User: How can a binder cover a helical surface where oily and aromatic side chains lie among charged ones? The target is a DUF2508 family protein from Clostridiaceae.

Target sequence: MRGQQSFSNKEKNMSIIYNISNLLKRVKPDMKNNDFEYEEEMKNLKQAHKEWTQAEIYFESVKDDELIDHAIYNLEAAKKKYFYLLNRVREKIEKEKA

Starting binder: MSERAREVRERLEELAEEFDREMRKVRESLDPEHAPEVLALMDEAESTIGGRLQRPLRRLALAEAAS

Predicted structure:
């Protein structure tokens, strides 16, 4: 009877480790190429959105008339990048549908 | 000076119009059942970028009124 309590503690530790291992297996992704490329393009699109927001903040902070043109060029560049990446994501979605 | 402010305002108005037009084109080409994540990101962009373009336009309108 005394040894059963000691074994019960070891069984709890092994069960915790076993449950963590099973959880990690369930988190592993099944598909790689198309999902990875889509997630990379989604990440790039999110970054382009942040860059556009930063360009707007810069424009609002500019007080020097000489810098206003530069701030607007930054906004125009951010817009082009955002829509370039948005259309790349759209094209990947359409290819997977087809 | 006033001509410069007007030119800057017109470029910002063009940016806002192009943003709205391009977002509409992409939305019309997407099936919402197959693109829920990208549509959510576009909603966020419209709520942030679209609203923020009004700040620069208001700033320039105030500068034009002051001149």
């Amino acid at each position: 009877m005394r040894g059963q309590q000691s074994f019960s503690n070891k069984e709890k530790n092994m069960s915790i480790i076993y449950n963590i291992s099973n959880l990690l297996k369930r988190v592993k992704p099944d598909m790689k190429n198309n999902d990875f490329e889509y997630e990379e393009e989604m990440k790039n699109l999110k970054q382009a959105h942040k860059e556009w927001t930063q360009a707007e903040i810069y424009f609002e902070s500019v007080k020097d008339d000489e810098l206003i043109d530069h701030a607007i060029y930054n906004l125009e560049a951010a817009k082009k990048k955002y829509f370039y990446l948005l259309n790349r994501v759209r094209e990947k979605i359409e290819k997977e549908k087809a | 000076m006033s001509e410069r402010a007007r030119e800057v305002r017109e470029r910002l108005e063009e940016l806002a119009e192009e943003f709205d037009r391009e977002m509409r084109k992409v939305r019309e080409s997407l099936d919402p059942e197959h693109a829920p994540e990208v549509l959510a990101l576009m909603d966020e962009a419209e709520s942030t970028i679209g609203g923020r373009l009004q700040r620069p336009l208001r700033r320039l309108a105030l500068a034009e009124a002051a001149s």

Advisor: It has to bury the oily patches without stranding charges away from water. This binder lays two helices, joined by a loop, along that surface. All structures and outcomes here are computed, not measured. Each round edits the working design, initially the starting binder, and edits carry forward only when I say so.

User: The first round makes A5I and K25E in binder helix 1, where neither residue steadily touches the target. How is binding affected?

Advisor: Positively, in the prediction, so both join the working design. Neither new residue makes steady contact either, leaving the gain unexplained.

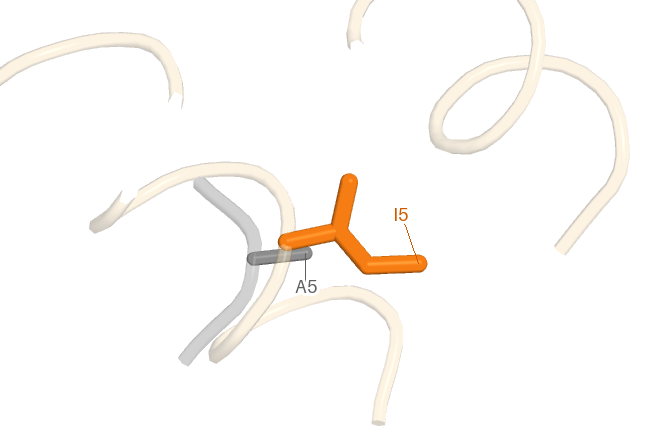
A5I, with no target residue near enough to draw; close-ups show old side chains gray, new ones orange and target residues blue. These views use one predicted model apiece and draw its polar contacts as dashes; a bond that most other predictions lack is treated as absent in the text.

User: Helix 1's F19 rests against target W52 and F83. Does F19L raise, lower or preserve binding?

Advisor: It lowers predicted binding. Leucine reaches both partners, but probably fills the space between these aromatics less well than a flat ring.

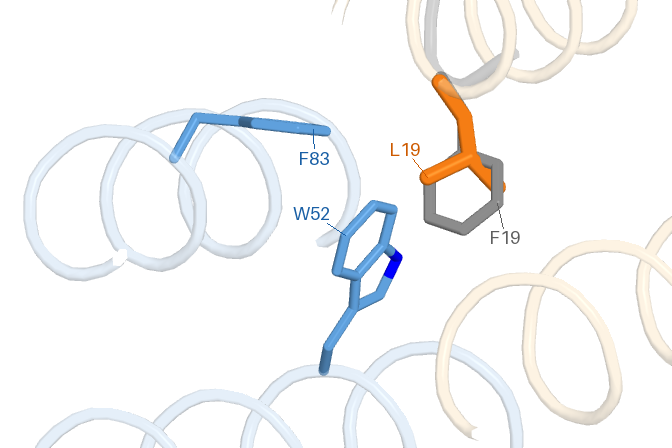
F19L with target W52 and F83.

User: Now R11H and M23L, in helix 1. R11 forms salt bridges with target D69 and E76 and touches I72; M23 meets target F83. Which binds more tightly, variant or working design?

Advisor: The working design is predicted to. The I72 and F83 contacts survive, but the shorter, mostly neutral histidine loses both bridges. That is a plausible cause, though M23L may contribute.

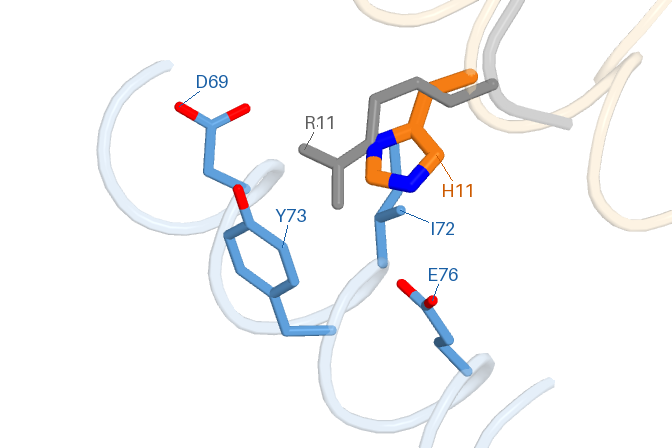
R11H with target D69, I72, Y73 and E76.

User: M23Y changes that same F83 contact, alongside V38I in helix 2, where valine touches target M42, V89 and I93. Good idea or bad?

Advisor: Bad; predicted binding drops sharply. Y23 still meets F83, while I38 trades target M42 for L86. Both residues grow, so crowding is possible, but neither can be singled out.

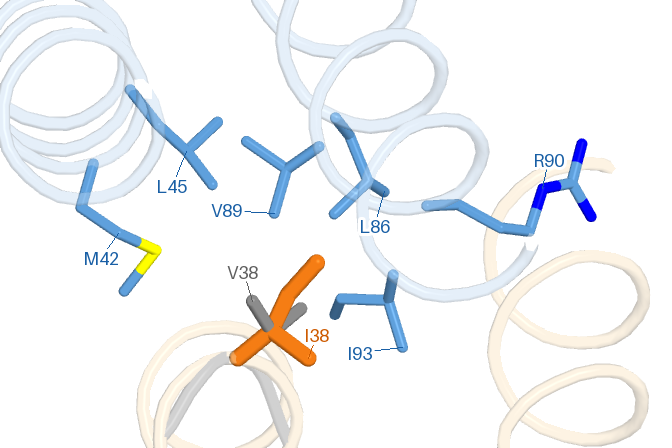
V38I with target M42, L86, V89 and I93.

User: In helix 1, L15 touches target W52, L75, E76 and K79, and E18 pairs with K79's charge. What do L15T and E18L do?

Advisor: They greatly weaken modelled binding. T15 keeps only K79, and L18 merely grazes it. Losing oily coverage and a salt bridge together probably accounts for this.

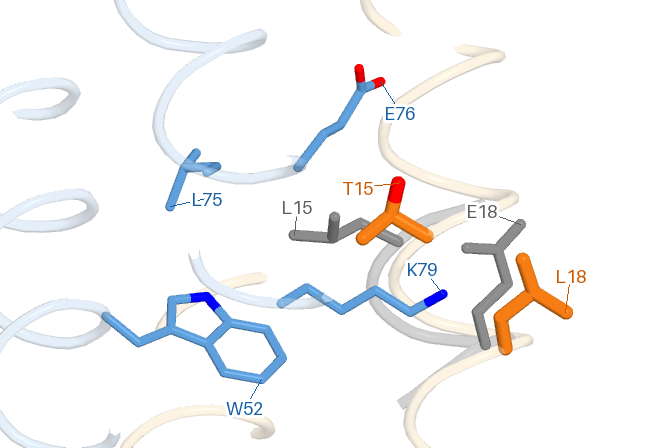
L15T and E18L with target W52, L75, E76 and K79.

User: Loop residue H34 lies against target K97. Does H34E raise, lower or preserve binding?

Advisor: It preserves it, by prediction. Glutamate touches K97 without forming a salt bridge, so a nearby opposite charge is no guarantee of a gain.

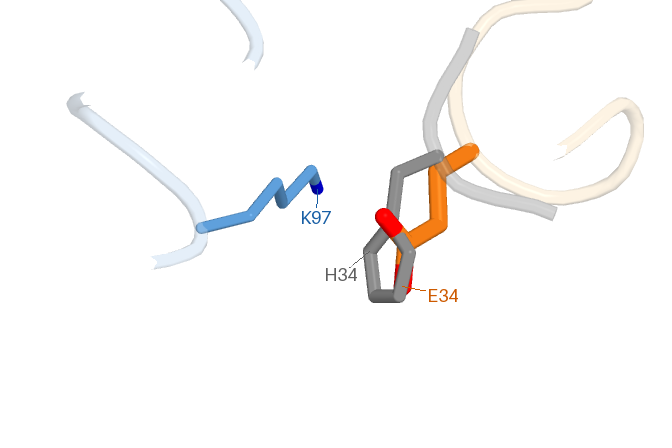
H34E with target K97.

User: Helix 2's L41 contacts target M42 and K46. Which binds more tightly, L41V or the working design?

Advisor: Neither; their predictions look equivalent. Valine keeps both partners and adds target L45, suggesting that a smaller oily residue suffices.

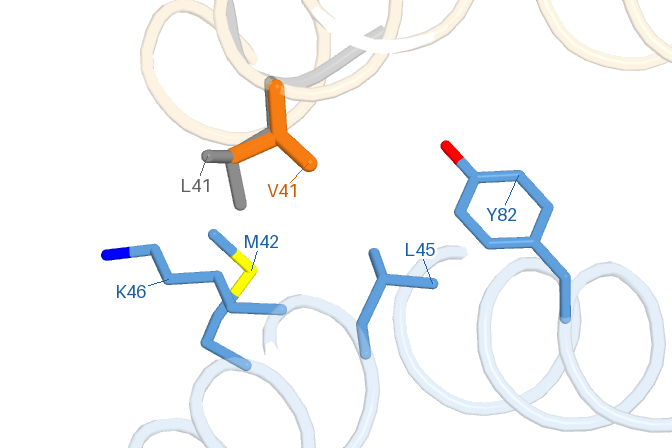
L41V with target M42, L45, K46 and Y82.

User: Helix 1's L12 sits against target F59. Is L12D a good idea?

Advisor: No, computed affinity falls steeply. Aspartate has no steady partner, and binder V8, R11 and L15 lose contacts too. A charge in this oily seam probably unsettles the surrounding packing.

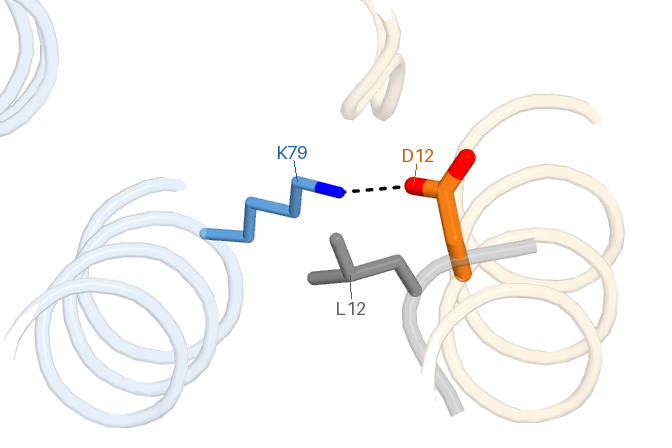
L12D with target K79.

User: F19Y alters the ring beside target W52 and F83, while T48I replaces helix 2's hydrogen bond donor to target H49. How is binding affected?

Advisor: Negatively, according to the model. Y19 keeps both partners, but I48 cannot hydrogen-bond through its side chain, and binder I49 loses target H49 and W52. That disruption or tyrosine's added hydroxyl could be responsible.

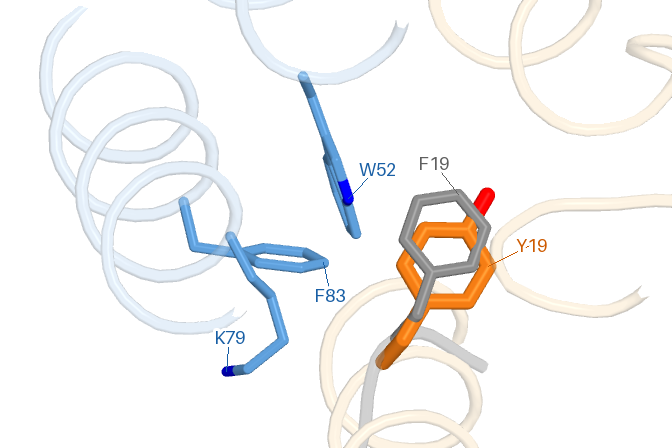
F19Y with target W52, K79 and F83.

User: L15I changes the leucine touching target W52, L75, E76 and K79. Does it raise, lower or preserve binding?

Advisor: It raises predicted binding and enters the working design. Isoleucine touches only L75 and E76, so added contact at this position isn't the explanation. Its branched shape may fit better while retaining the oily bulk that threonine lacks.

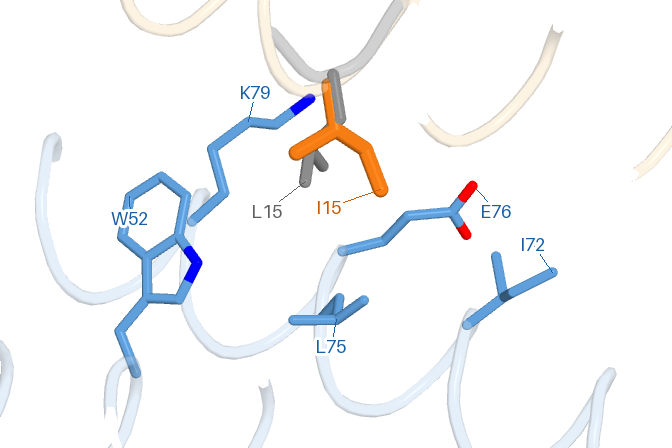
L15I with target W52, I72, L75, E76 and K79.

User: Next come H34M in the loop and A35L, R52T and L53R in helix 2. H34 now grazes target I93, A35 touches it, and R52 and L53 meet target E56, R52 through a salt bridge. Which design binds more tightly?

Advisor: The working design, by a wide predicted margin. M34 reaches K97 and L35 keeps I93, but T52 swaps the bridge for hydrogen bonds and R53 has no steady partner. Binder V38 also loses target V89 and I93, so the damage may be spread out.

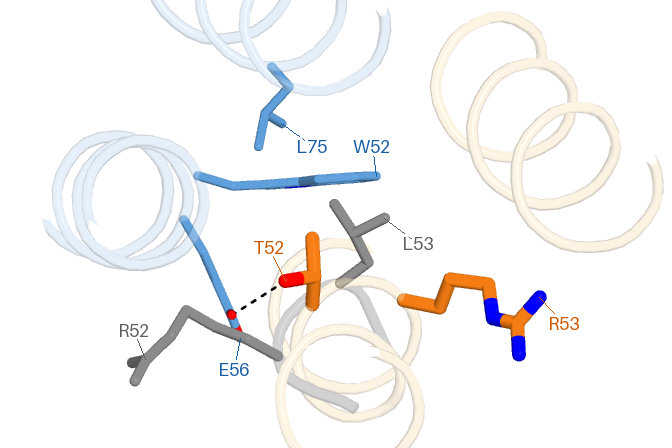
R52T and L53R with target W52, E56 and L75.

User: Helix 1's E22 touches target F83, and the loop's L30 touches target R90 and I93. Are E22R and L30P a good idea?

Advisor: No, expected binding plunges. R22 keeps F83, but P30 loses both partners, and binder D31 ends up near the like-charged target E94. Proline may reshape the loop, though its effect isn't isolated.

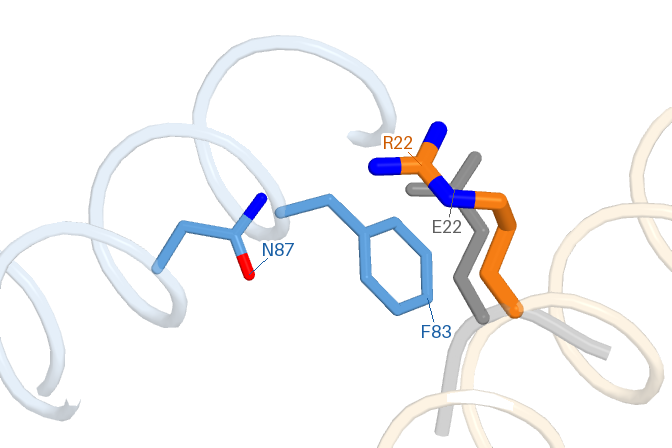
E22R with target F83 and N87.

User: Take V8I, E18D and E22N in helix 1, with P56W in helix 2. On the target, V8 touches F59, I68 and I72, E18 bridges to K79, E22 meets F83, and P56 meets F59 and E60. How is binding affected?

Advisor: It is predicted to improve, and all four edits carry forward. I8 keeps only I68, while D18 and N22 retain their partners. W56 spreads across target E56, F59, E60 and L75, hydrogen-bonding to E60, and binder R52 takes over R55's bridge to E60. The broad tryptophan ring is an appealing explanation, but it isn't tested alone.

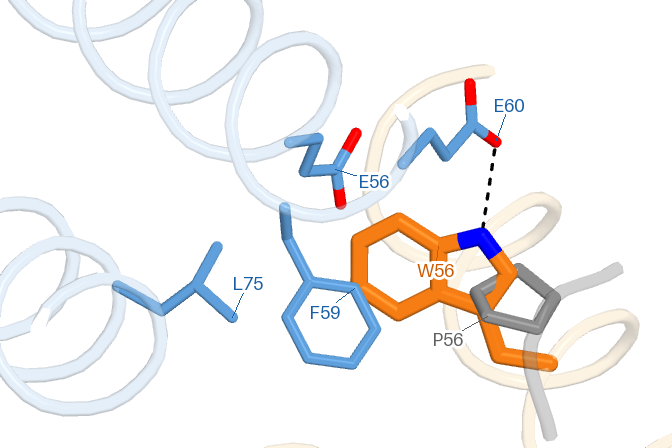
P56W with target E56, F59, E60 and L75.

User: Helix 2 gets E37V, L41Y, A45M and R52L. On the target, E37 grazes Y38 and M42, L41 touches M42 and K46, A45 meets Y82, and R52 bridges to E56 and E60. Is binding raised, lowered or preserved?

Advisor: Lowered, in the prediction. V37, Y41 and M45 all find new partners, but L52 cannot form the bridges, and binder W56 loses target E56, E60 and L75. Those losses may outweigh the extra packing.

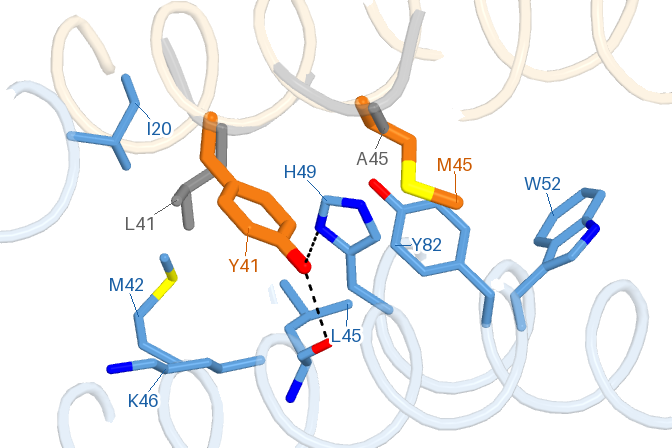
L41Y and A45M with target I20, M42, L45, K46, H49, W52 and Y82.

User: Consider R4W and N22Y in helix 1, with L41M and E44Q in helix 2. On the target, R4 bridges to D65 and D69, N22 touches F83, L41 meets M42 and K46, and E44 meets H49. Which design binds more tightly?

Advisor: Neither; they are modelled as about equal. W4 trades its bridges for packing against D65 and I68. Y22 adds L86 and a hydrogen bond to F83's backbone, M41 adds L45, and Q44 keeps H49. Gains and losses may cancel.

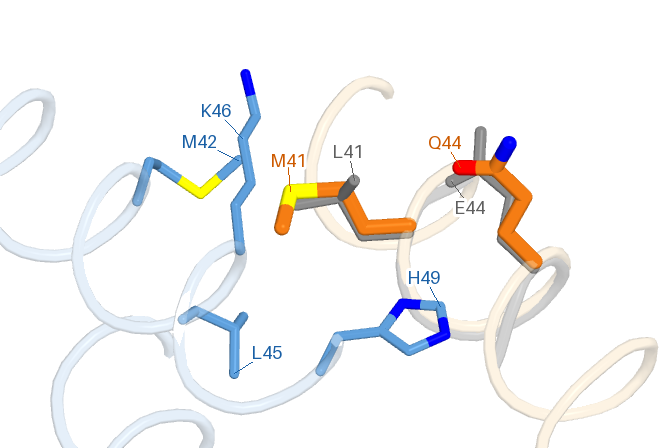
L41M and E44Q with target M42, L45, K46 and H49.

User: What about E44N alone, at that contact with target H49: good idea or bad?

Advisor: Neither, really; predicted binding holds steady. The shorter asparagine only brushes H49, suggesting that this contact contributes little.

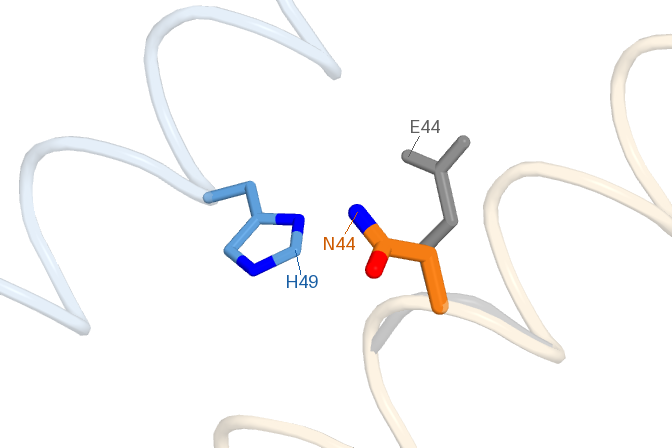
E44N with target H49.

User: And how does E44L, an oily replacement beside target H49, affect binding?

Advisor: Hardly at all, in the model. Leucine keeps the contact, so the position seems indifferent to charge or polarity.

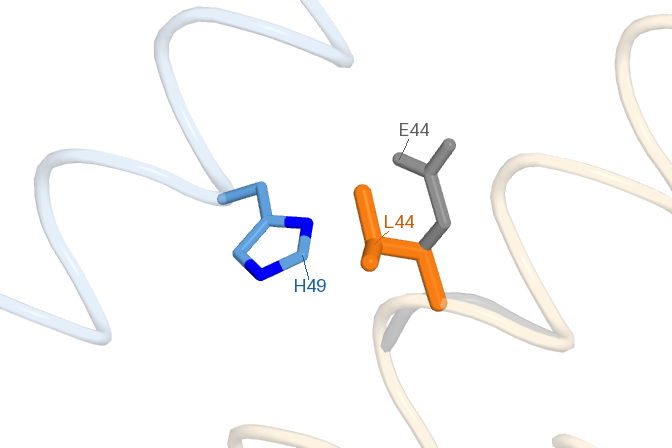
E44L with target H49.

User: N22E restores helix 1's original glutamate where asparagine touches target F83. Does it raise, lower or preserve binding?

Advisor: Predicted binding is preserved. Glutamate also touches F83, which suggests that E22N contributed little to the earlier gain.

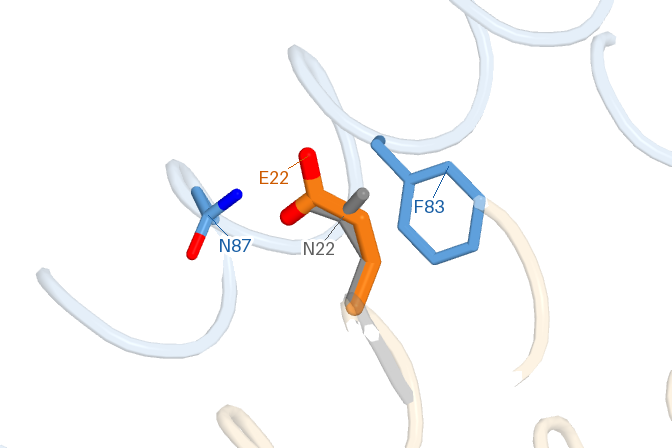
N22E with target F83 and N87.

User: Now L30I in the loop, with A35H, L41F and L53A in helix 2. On the target, L30 touches R90 and I93, A35 grazes I93, L41 meets M42 and K46, and L53 grazes W52 and E56. Which design binds more tightly?

Advisor: The working design, with a large predicted lead. H35 and F41 gain partners, but I30 only skims I93 and A53 has no steady contact. Binder V38 loses I93 and R52 loses its E60 bridge, so the bulkier residues may displace useful contacts.

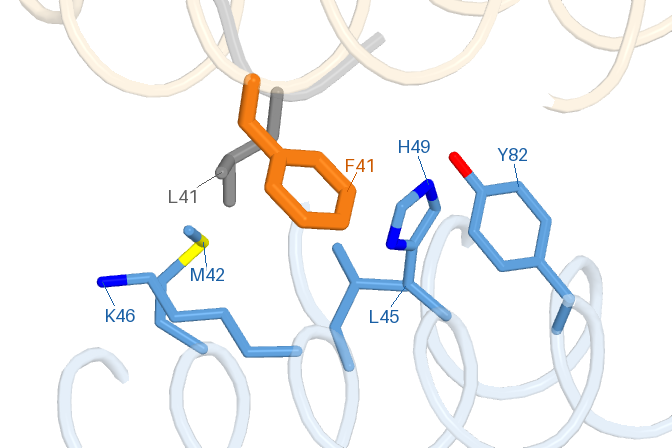
L41F with target M42, L45, K46, H49 and Y82.

User: Which design is best overall, and what does this target want?

Advisor: The best carries A5I, V8I, L15I, E18D, E22N, K25E and P56W. It is predicted to bind far better than the start, with a confidently modelled interface.

Final binder: MSERIREIRERLEEIAEDFDRNMREVRESLDPEHAPEVLALMDEAESTIGGRLQRWLRRLALAEAAS

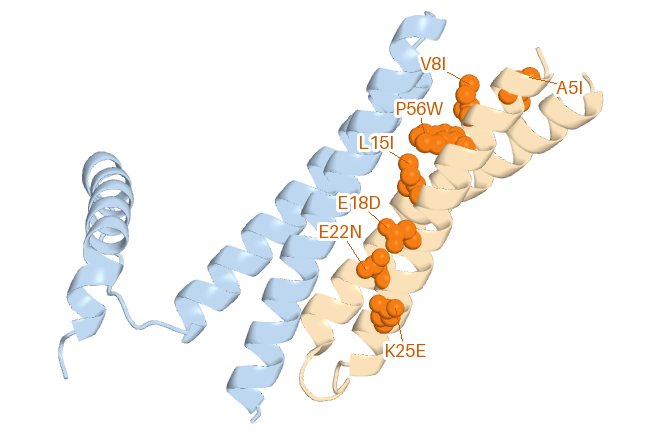
The final complex, with the target pale blue, the binder pale orange and side chains that differ from the start as orange spheres.

The predictions favor a well-fitted oily seam. Single edits give the clearest evidence: binder L12 against target F59, isoleucine at binder 15, and binder F19 against target W52 and F83.

Grouped edits more tentatively support binder W56 over target F59 and L75, and binder L30 and V38 near target I93. They also favor keeping binder R11 and R52 opposite the target's acidic patches, an acid at binder 18 facing target K79, and binder T48's hydrogen bond to target H49.

Binder positions 22, 34 and 44 tolerate the single swaps tried, and 41 accepts valine. The predictions discourage an acid at 12, a smaller side chain at 19, and adding bulk that wins new contacts at the expense of existing packing and salt bridges.